# Single edits to a minibinder against a CoA-binding protein

A tryptophan, set in a helix among other hydrophobic side chains, marks the site examined on the target, a CoA-binding protein from Ignavibacteriota. All structures and effects here come from computed models and their comparison, not from measurement.

Target sequence: MKSGSIKSFIQLKNIAVVGVSRTGKGFGASVYNHLKDNGYTVFAVNRIGGFSNNIKLYTSLFKIDHPIEGIITIVPPAETEEVIHVANDLNIKNVWMQQGSSSKNAINFCKEKGINYVADECILMFAEPVKSIHKFHRWINKLTGKYPRMDSNS

Starting binder sequence: MVEEVLKVVKEFVAALEELDKNGYTEEEFFRAVEKYMYKLARLRKKYGKLDFEAIKNEISDPKVMMIVMEFEAAVKSKRGREYLDMLVEKYDN

This is the structural model for those sequences.
């Protein structure tokens, strides 16, 4: 079930990343750059807006005058809940909630509205990952006692 | 501190990319892992406690971010710290 939602999300073309820092650095900026480098049309959202490290920061999803197929939330759970309601109003059908961004309320809302969602997965590992970096990630999970669900043939 | 950690991580990313480009054996992969994790373990020992938020706040390259996050996970784990300590003992002696 979750792998089907993951596959559906990574096949999208037009993505908004909600939670890109005004510094243009950090996890959100890394996600923005990753998707951009892998051929996605990507928009960055930060409530304050502006420009950061040549990334235009939209103040909300409503301000993006381009079709958006999916959003990635990299914000506290309460903010994720607010953003998903906006996404629903805009008929955005795909939501990726990064670790630390999800909540039971956000997940339940996605279920109630028929929104395809992923929670508790790192988008950096799925959207065209470098194979050896992914192998290193799996090895670190084994070392630390975190249990990756996939053993790779590579 | 931040600059030294990021220099090592960038080199590690480059090494991993080279392995992907050329193909690699398990031995070649773990040799690279051991080399760069040792260098990072030395920096951890040198500075005592690494400020991972300061480090991550300086990163915009997703590959660099991924490696820093994995190193952070190792440092925050008892088994990970034991591995890092073992590397320092093995190669500093």
């Amino acid at each position: 079930m979750k792998s089907g939602s993951i596959k559906s999300f990574i096949q999208l073309k037009n993505i908004a990343v909600v939670g890109v820092s005004r510094t243009g650095k950090g996890f959100g900026a890394s996600v923005y750059n990753h998707l951009k480098d892998n051929g996605y049309t990507v928009f960055a959202v930060n409530r304050i807006g502006g420009f950061s490290n040549n990334i235009k920061l939209y103040t909300s999803l409503f301000k993006i005058d381009h079709p958006i197929e999916g959003i990635i939330t990299i914000v506290p759970p309460a903010e994720t809940e607010e953003v998903i309601h906006v996404a629903n109003d805009l008929n955005i059908k795909n939501v990726w909630m990064q670790q630390g961004s999800s909540s039971k309320n956000a997940i339940n809302f996605c279920k109630e509205k028929g929104i395809n969602y992923v929670a508790d997965e790192c988008i950096l590992m799925f959207a065209e990952p470098v194979k050896s970096i992914h192998k290193f990630h799996r090895w670190i999970n084994k070392l630390t006692g975190k249990y990756p669900r996939m053993d790779s043939n590579s | 501190m931040v600059e030294e950690v990021l220099k090592v991580v960038k080199e590690f990313v480059a090494a991993l990319e080279e392995l992907d480009k050329n193909g690699y054996t398990e031995e070649e992969f773990f040799r690279a892992v051991e080399k760069y994790m040792y260098k990072l373990a030395r920096l951890r020992k040198k500075y005592g406690k690494l400020d991972f938020e300061a480090i991550k706040n300086e990163i915009s390259d997703p590959k660099v971010m991924m490696i820093v996050m994995e190193f952070e996970a190792a440092v925050k784990s008892k088994r990970g710290r034991e591995y890092l300590d073992m590397l320092v003992e093995k190669y500093d002696n």

Each mutant carries one edit to the reference, meaning the best design so far. The first reference is the 93-residue starting binder, which the model cannot place reliably on the target.

Mutant 1. With M66L, the binder is predicted to hold the target about as firmly. Leu66, in binder helix 4, lies against target Leu124, Met125 and Ile133, whereas the methionine has no reliable placement. These hydrophobic contacts bring no clear gain, and the edit is not kept.

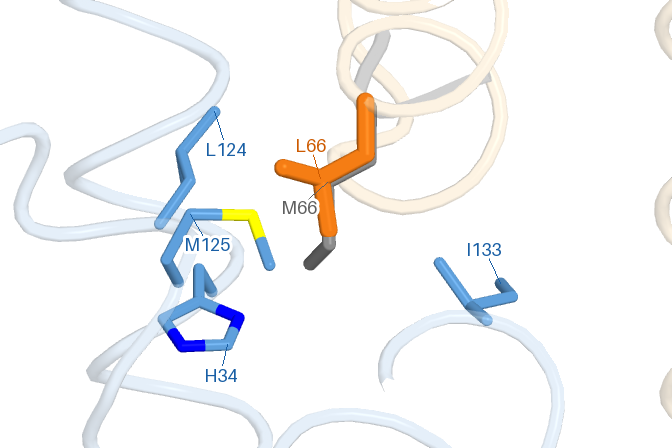
M66L beside target His34, Leu124, Met125 and Ile133, with the old side chain gray, the new one orange and target residues blue. Throughout, dashed lines are the polar contacts of just the one model drawn; the discussion ignores those that don't recur across predictions.

Mutant 2. Our model suggests that S60Q does not affect recognition of the target. The complex is uncertain with either polar residue in this binder loop, leaving no contacts to interpret. Ser60 stays.

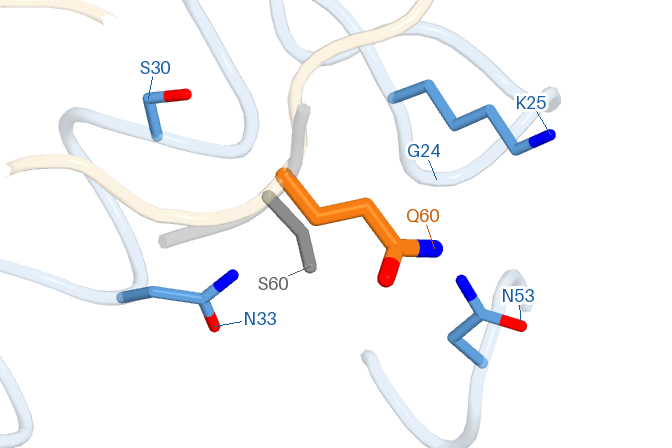
S60Q with target Gly24, Lys25, Ser30, Asn33 and Asn53.

Mutant 3. Y83L leaves predicted binding essentially where it is. Leu83, in binder helix 5, meets target Trp139 and Leu143, plausible partners for a nonpolar side chain. The unplaced reference offers no tyrosine contacts for comparison, and Tyr83 is retained.

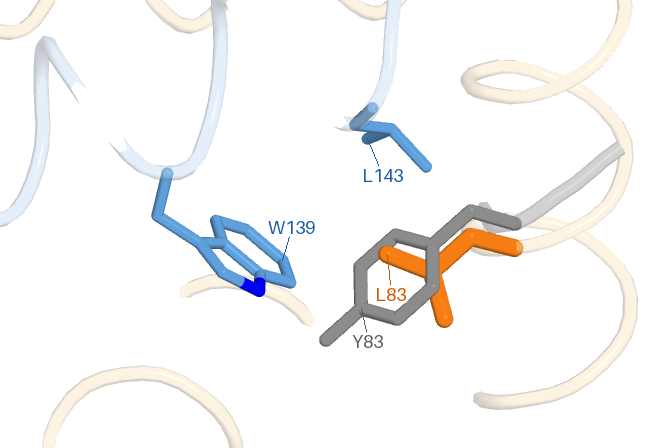
Y83L with target Trp139 and Leu143.

Mutant 4. Relative to the reference, E58Y keeps computed affinity at baseline. The glutamate in binder helix 3 has no dependable position against the target, and the tyrosine only grazes target Lys25. The ring probably buries too little surface to matter, and the edit is dropped.

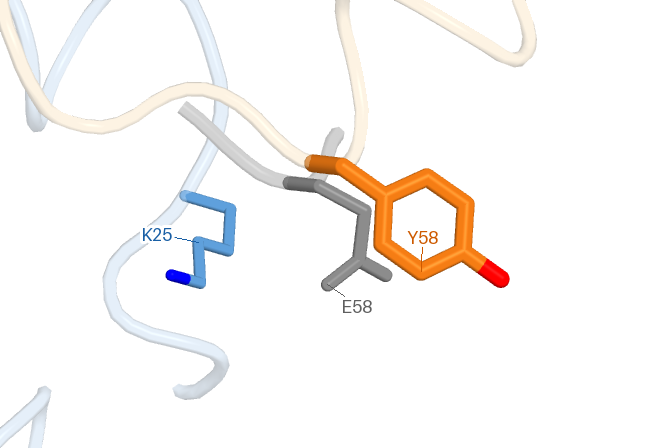
E58Y with target Lys25.

Mutant 5. E70F is classified by prediction as affinity-enhancing. Where the glutamate has no settled placement, Phe70 in binder helix 4 nestles against target Met125, Phe136, His137, Ile140 and Pro148. This largely nonpolar patch likely suits an aromatic ring better than a carboxylate, which is costly to remove from water. The mutant becomes the reference.

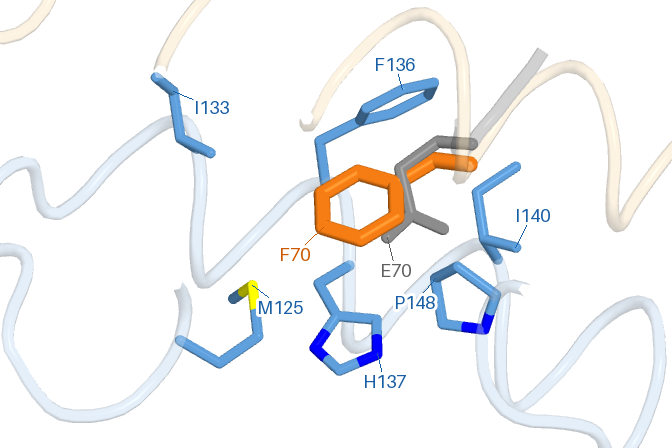
E70F with target Met125, Ile133, Phe136, His137, Ile140 and Pro148.

Mutant 6. As a variant of the reference, K63G is predicted to be a far weaker binder. Lys63 in binder helix 4 rests on target Val130 and Ile133, but with glycine the binder's placement becomes uncertain. Both the loss of lysine's hydrocarbon stem and glycine's tendency to loosen helices may contribute. Lys63 stays.

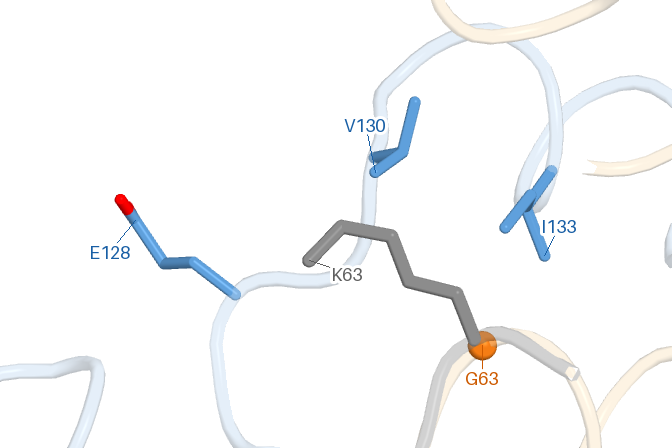
K63G with target Glu128, Val130 and Ile133.

Mutant 7. With Y83W, the modelled binder holds the target less firmly. Binder Tyr83 now lies against target Trp139 and Leu143, while the tryptophan mutant yields no reliable complex. Since leucine is neutral here, albeit in the starting background, the larger ring may simply be too bulky. The edit is rejected.

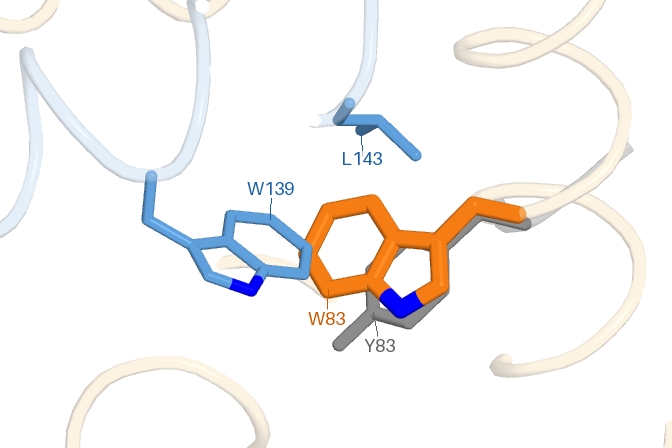
Y83W with target Trp139 and Leu143.

Mutant 8. The model suggests that E53G has little effect on recognition. Glu53 in binder helix 3 only brushes target Asp151, and glycine makes no consistent contact, so the position appears peripheral. Binder Met66 also loses target Glu128, and binder Phe70 loses target Ile140, without evident cost. The reference is unchanged.

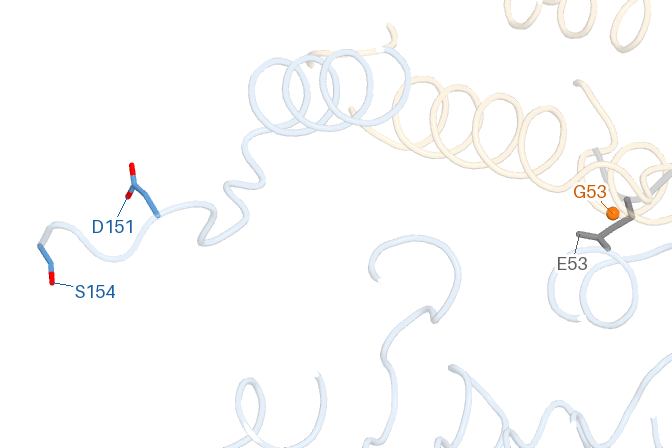
E53G with target Asp151 and Ser154.

Mutant 9. P62A pushes predicted binding sharply upward. Pro62, early in binder helix 4, contacts target Ser30 and His34; alanine keeps His34 and exchanges Ser30 for Leu124. The small methyl group may let the helix settle closer to the target's hydrophobic surface. The edit joins E70F in the reference.

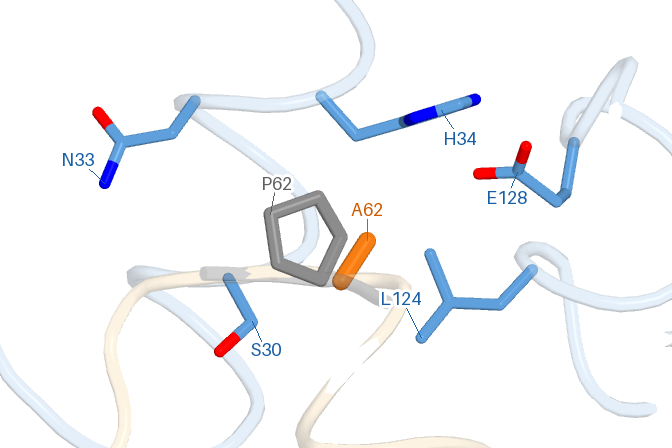
P62A with target Ser30, Asn33, His34, Leu124 and Glu128.

Mutant 10. Against the new reference, R79K keeps expected affinity at baseline. Arg79 in binder helix 5 hydrogen-bonds to the backbone of target Lys142 and Leu143 and leans on Leu143, which the lysine scarcely reaches. Those bonds seem to add little, perhaps because water can replace them. Arg79 is retained.

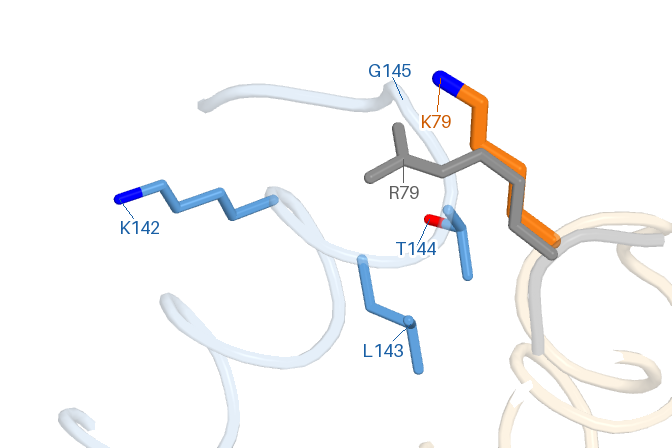
R79K with target Lys142, Leu143, Thr144 and Gly145.

Mutant 11. For F30L, the computed classification is affinity-neutral. Phe30 in binder helix 2 sits against target Trp139, which leucine only skims, and binder Phe29 loses its contact with target Ser132. Other binder residues may cover the tryptophan well enough. The edit is not carried forward.

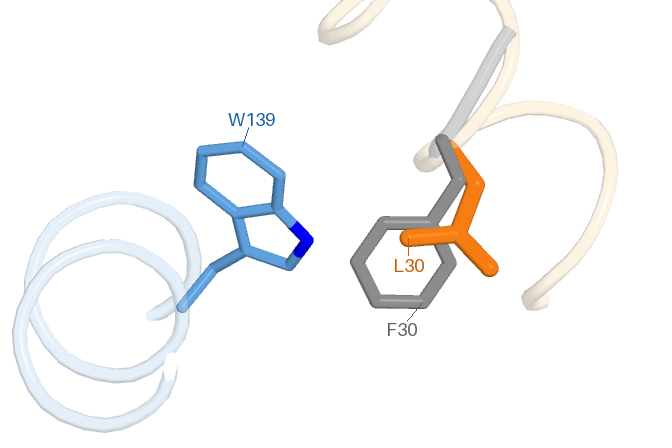
F30L with target Trp139.

Mutant 12. The D20P variant is predicted to bind about as well as the reference. Asp20 in binder helix 1 touches target Lys131 and Ser132, hydrogen-bonding to both backbones and to the serine side chain. Proline keeps only the packing against Ser132. Binder Tyr24 and Phe29 also lose that serine, and binder Ile67 loses target Ile133. The contacts do not explain why so much loss is tolerated. Asp20 stays.

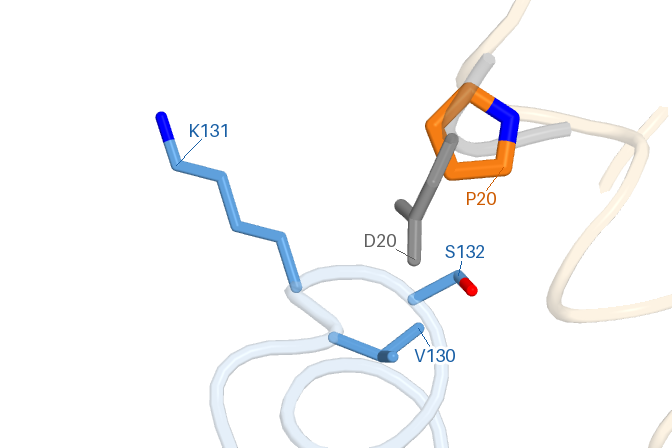
D20P with target Val130, Lys131 and Ser132.

Mutant 13. With K63S, the binder is expected to hold the target less firmly. Serine makes only glancing contact with target Val130 and Ile133, where lysine packs. Together with the larger penalty for glycine, this suggests that the position needs a long, helix-compatible side chain. The edit is discarded.

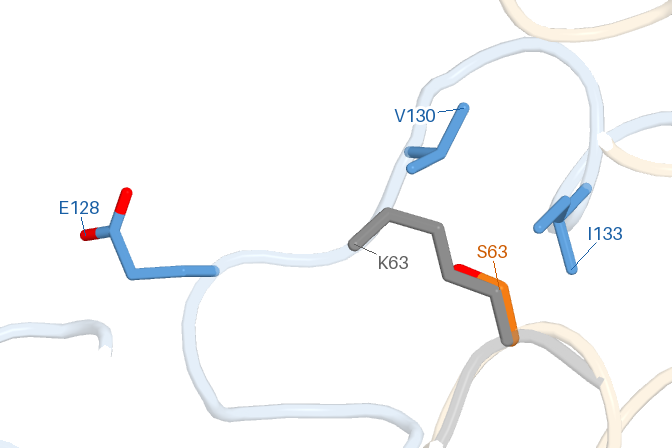
K63S with target Glu128, Val130 and Ile133.

Mutant 14. Our model suggests that F70Q severely hinders recognition. Glutamine retains the ring's contacts with target Phe136 and His137 but loses target Met125 and Ile140. Like the original glutamate, it is probably too polar and too slender to cover this patch. Binder Phe70 remains.

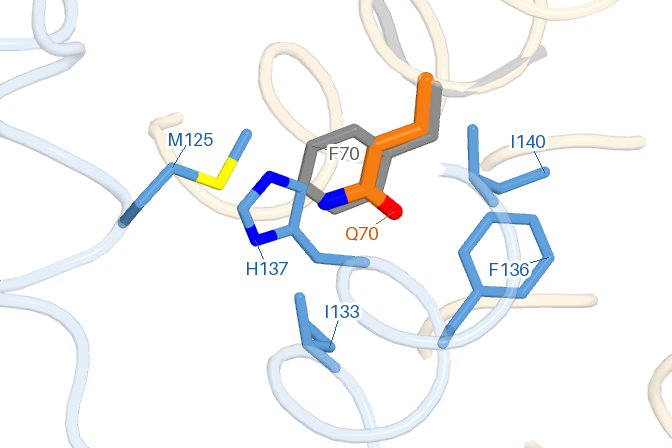
F70Q with target Met125, Ile133, Phe136, His137 and Ile140.

Mutant 15. M66L, now made alongside E70F and P62A, moves predicted binding upward. Leucine keeps the methionine's contacts with target Leu124, Met125 and Ile133 and adds target Glu128. The same edit is neutral in mutant 1, so the branched, less flexible side chain may help only once binder helix 4 is well seated. This mutant becomes the reference.

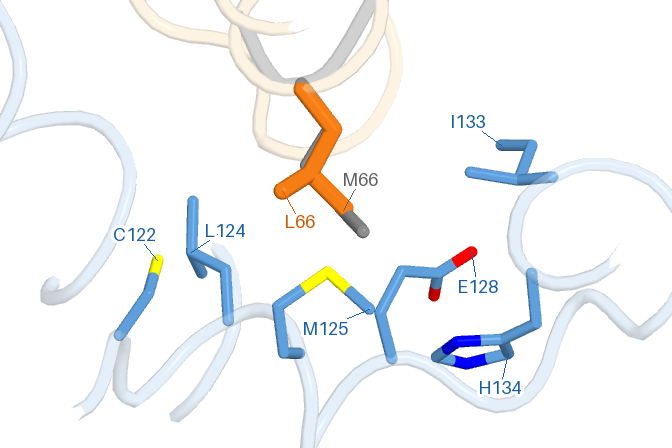
M66L with target Cys122, Leu124, Met125, Glu128, Ile133 and His134.

Mutant 16. With that reference as the baseline, A62L greatly lowers computed affinity. Leucine keeps target His34 but trades target Leu124 for Ser30, the same partners that proline has. Binder Lys63 also loses target Glu128, and binder Met65 loses target Ser30. Both larger residues fare much worse than alanine, which suggests that bulk here displaces the helix. Ala62 stays.

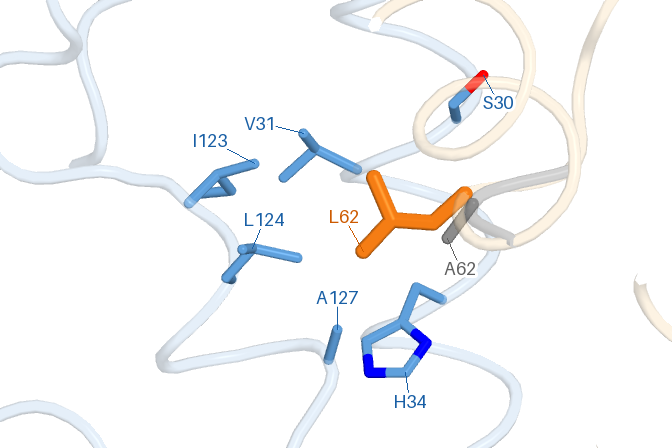
A62L with target Ser30, Val31, His34, Ile123, Leu124 and Ala127.

The best design is mutant 15, which combines P62A, M66L and E70F, all in helix 4. It has a confidently modelled interface and is predicted to bind far better than the start.

Final binder sequence: MVEEVLKVVKEFVAALEELDKNGYTEEEFFRAVEKYMYKLARLRKKYGKLDFEAIKNEISDAKVMLIVMFFEAAVKSKRGREYLDMLVEKYDN

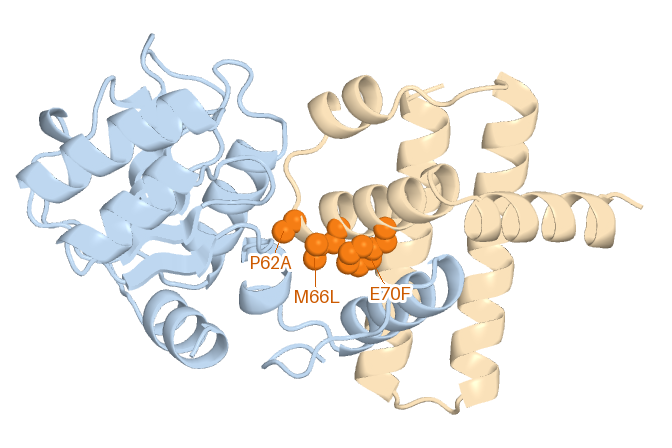
The final complex, with the target pale blue, the binder pale orange and the side chains from P62A, M66L and E70F as orange spheres.

For this target, the predictions favor a closely fitting, largely nonpolar face on binder helix 4. Position 62 calls for a small residue such as alanine against target His34 and Leu124, and position 63 for a long one such as lysine across target Glu128, Val130 and Ile133. Position 70 favors phenylalanine against target Met125, Phe136, His137 and Ile140. With these in place, leucine is preferred to methionine at 66, over target Leu124, Met125 and Ile133.

Around that face, binder Phe12, Phe29, Val33, Met37 and Tyr83 together cover target Phe136 and Trp139, although only Tyr83 among them is tested. The edits at binder positions 20, 30, 53 and 79 change little, even where hydrogen bonds disappear. The predictions argue against proline or leucine at 62, glycine or serine at 63, glutamate or glutamine at 70, and tryptophan at 83.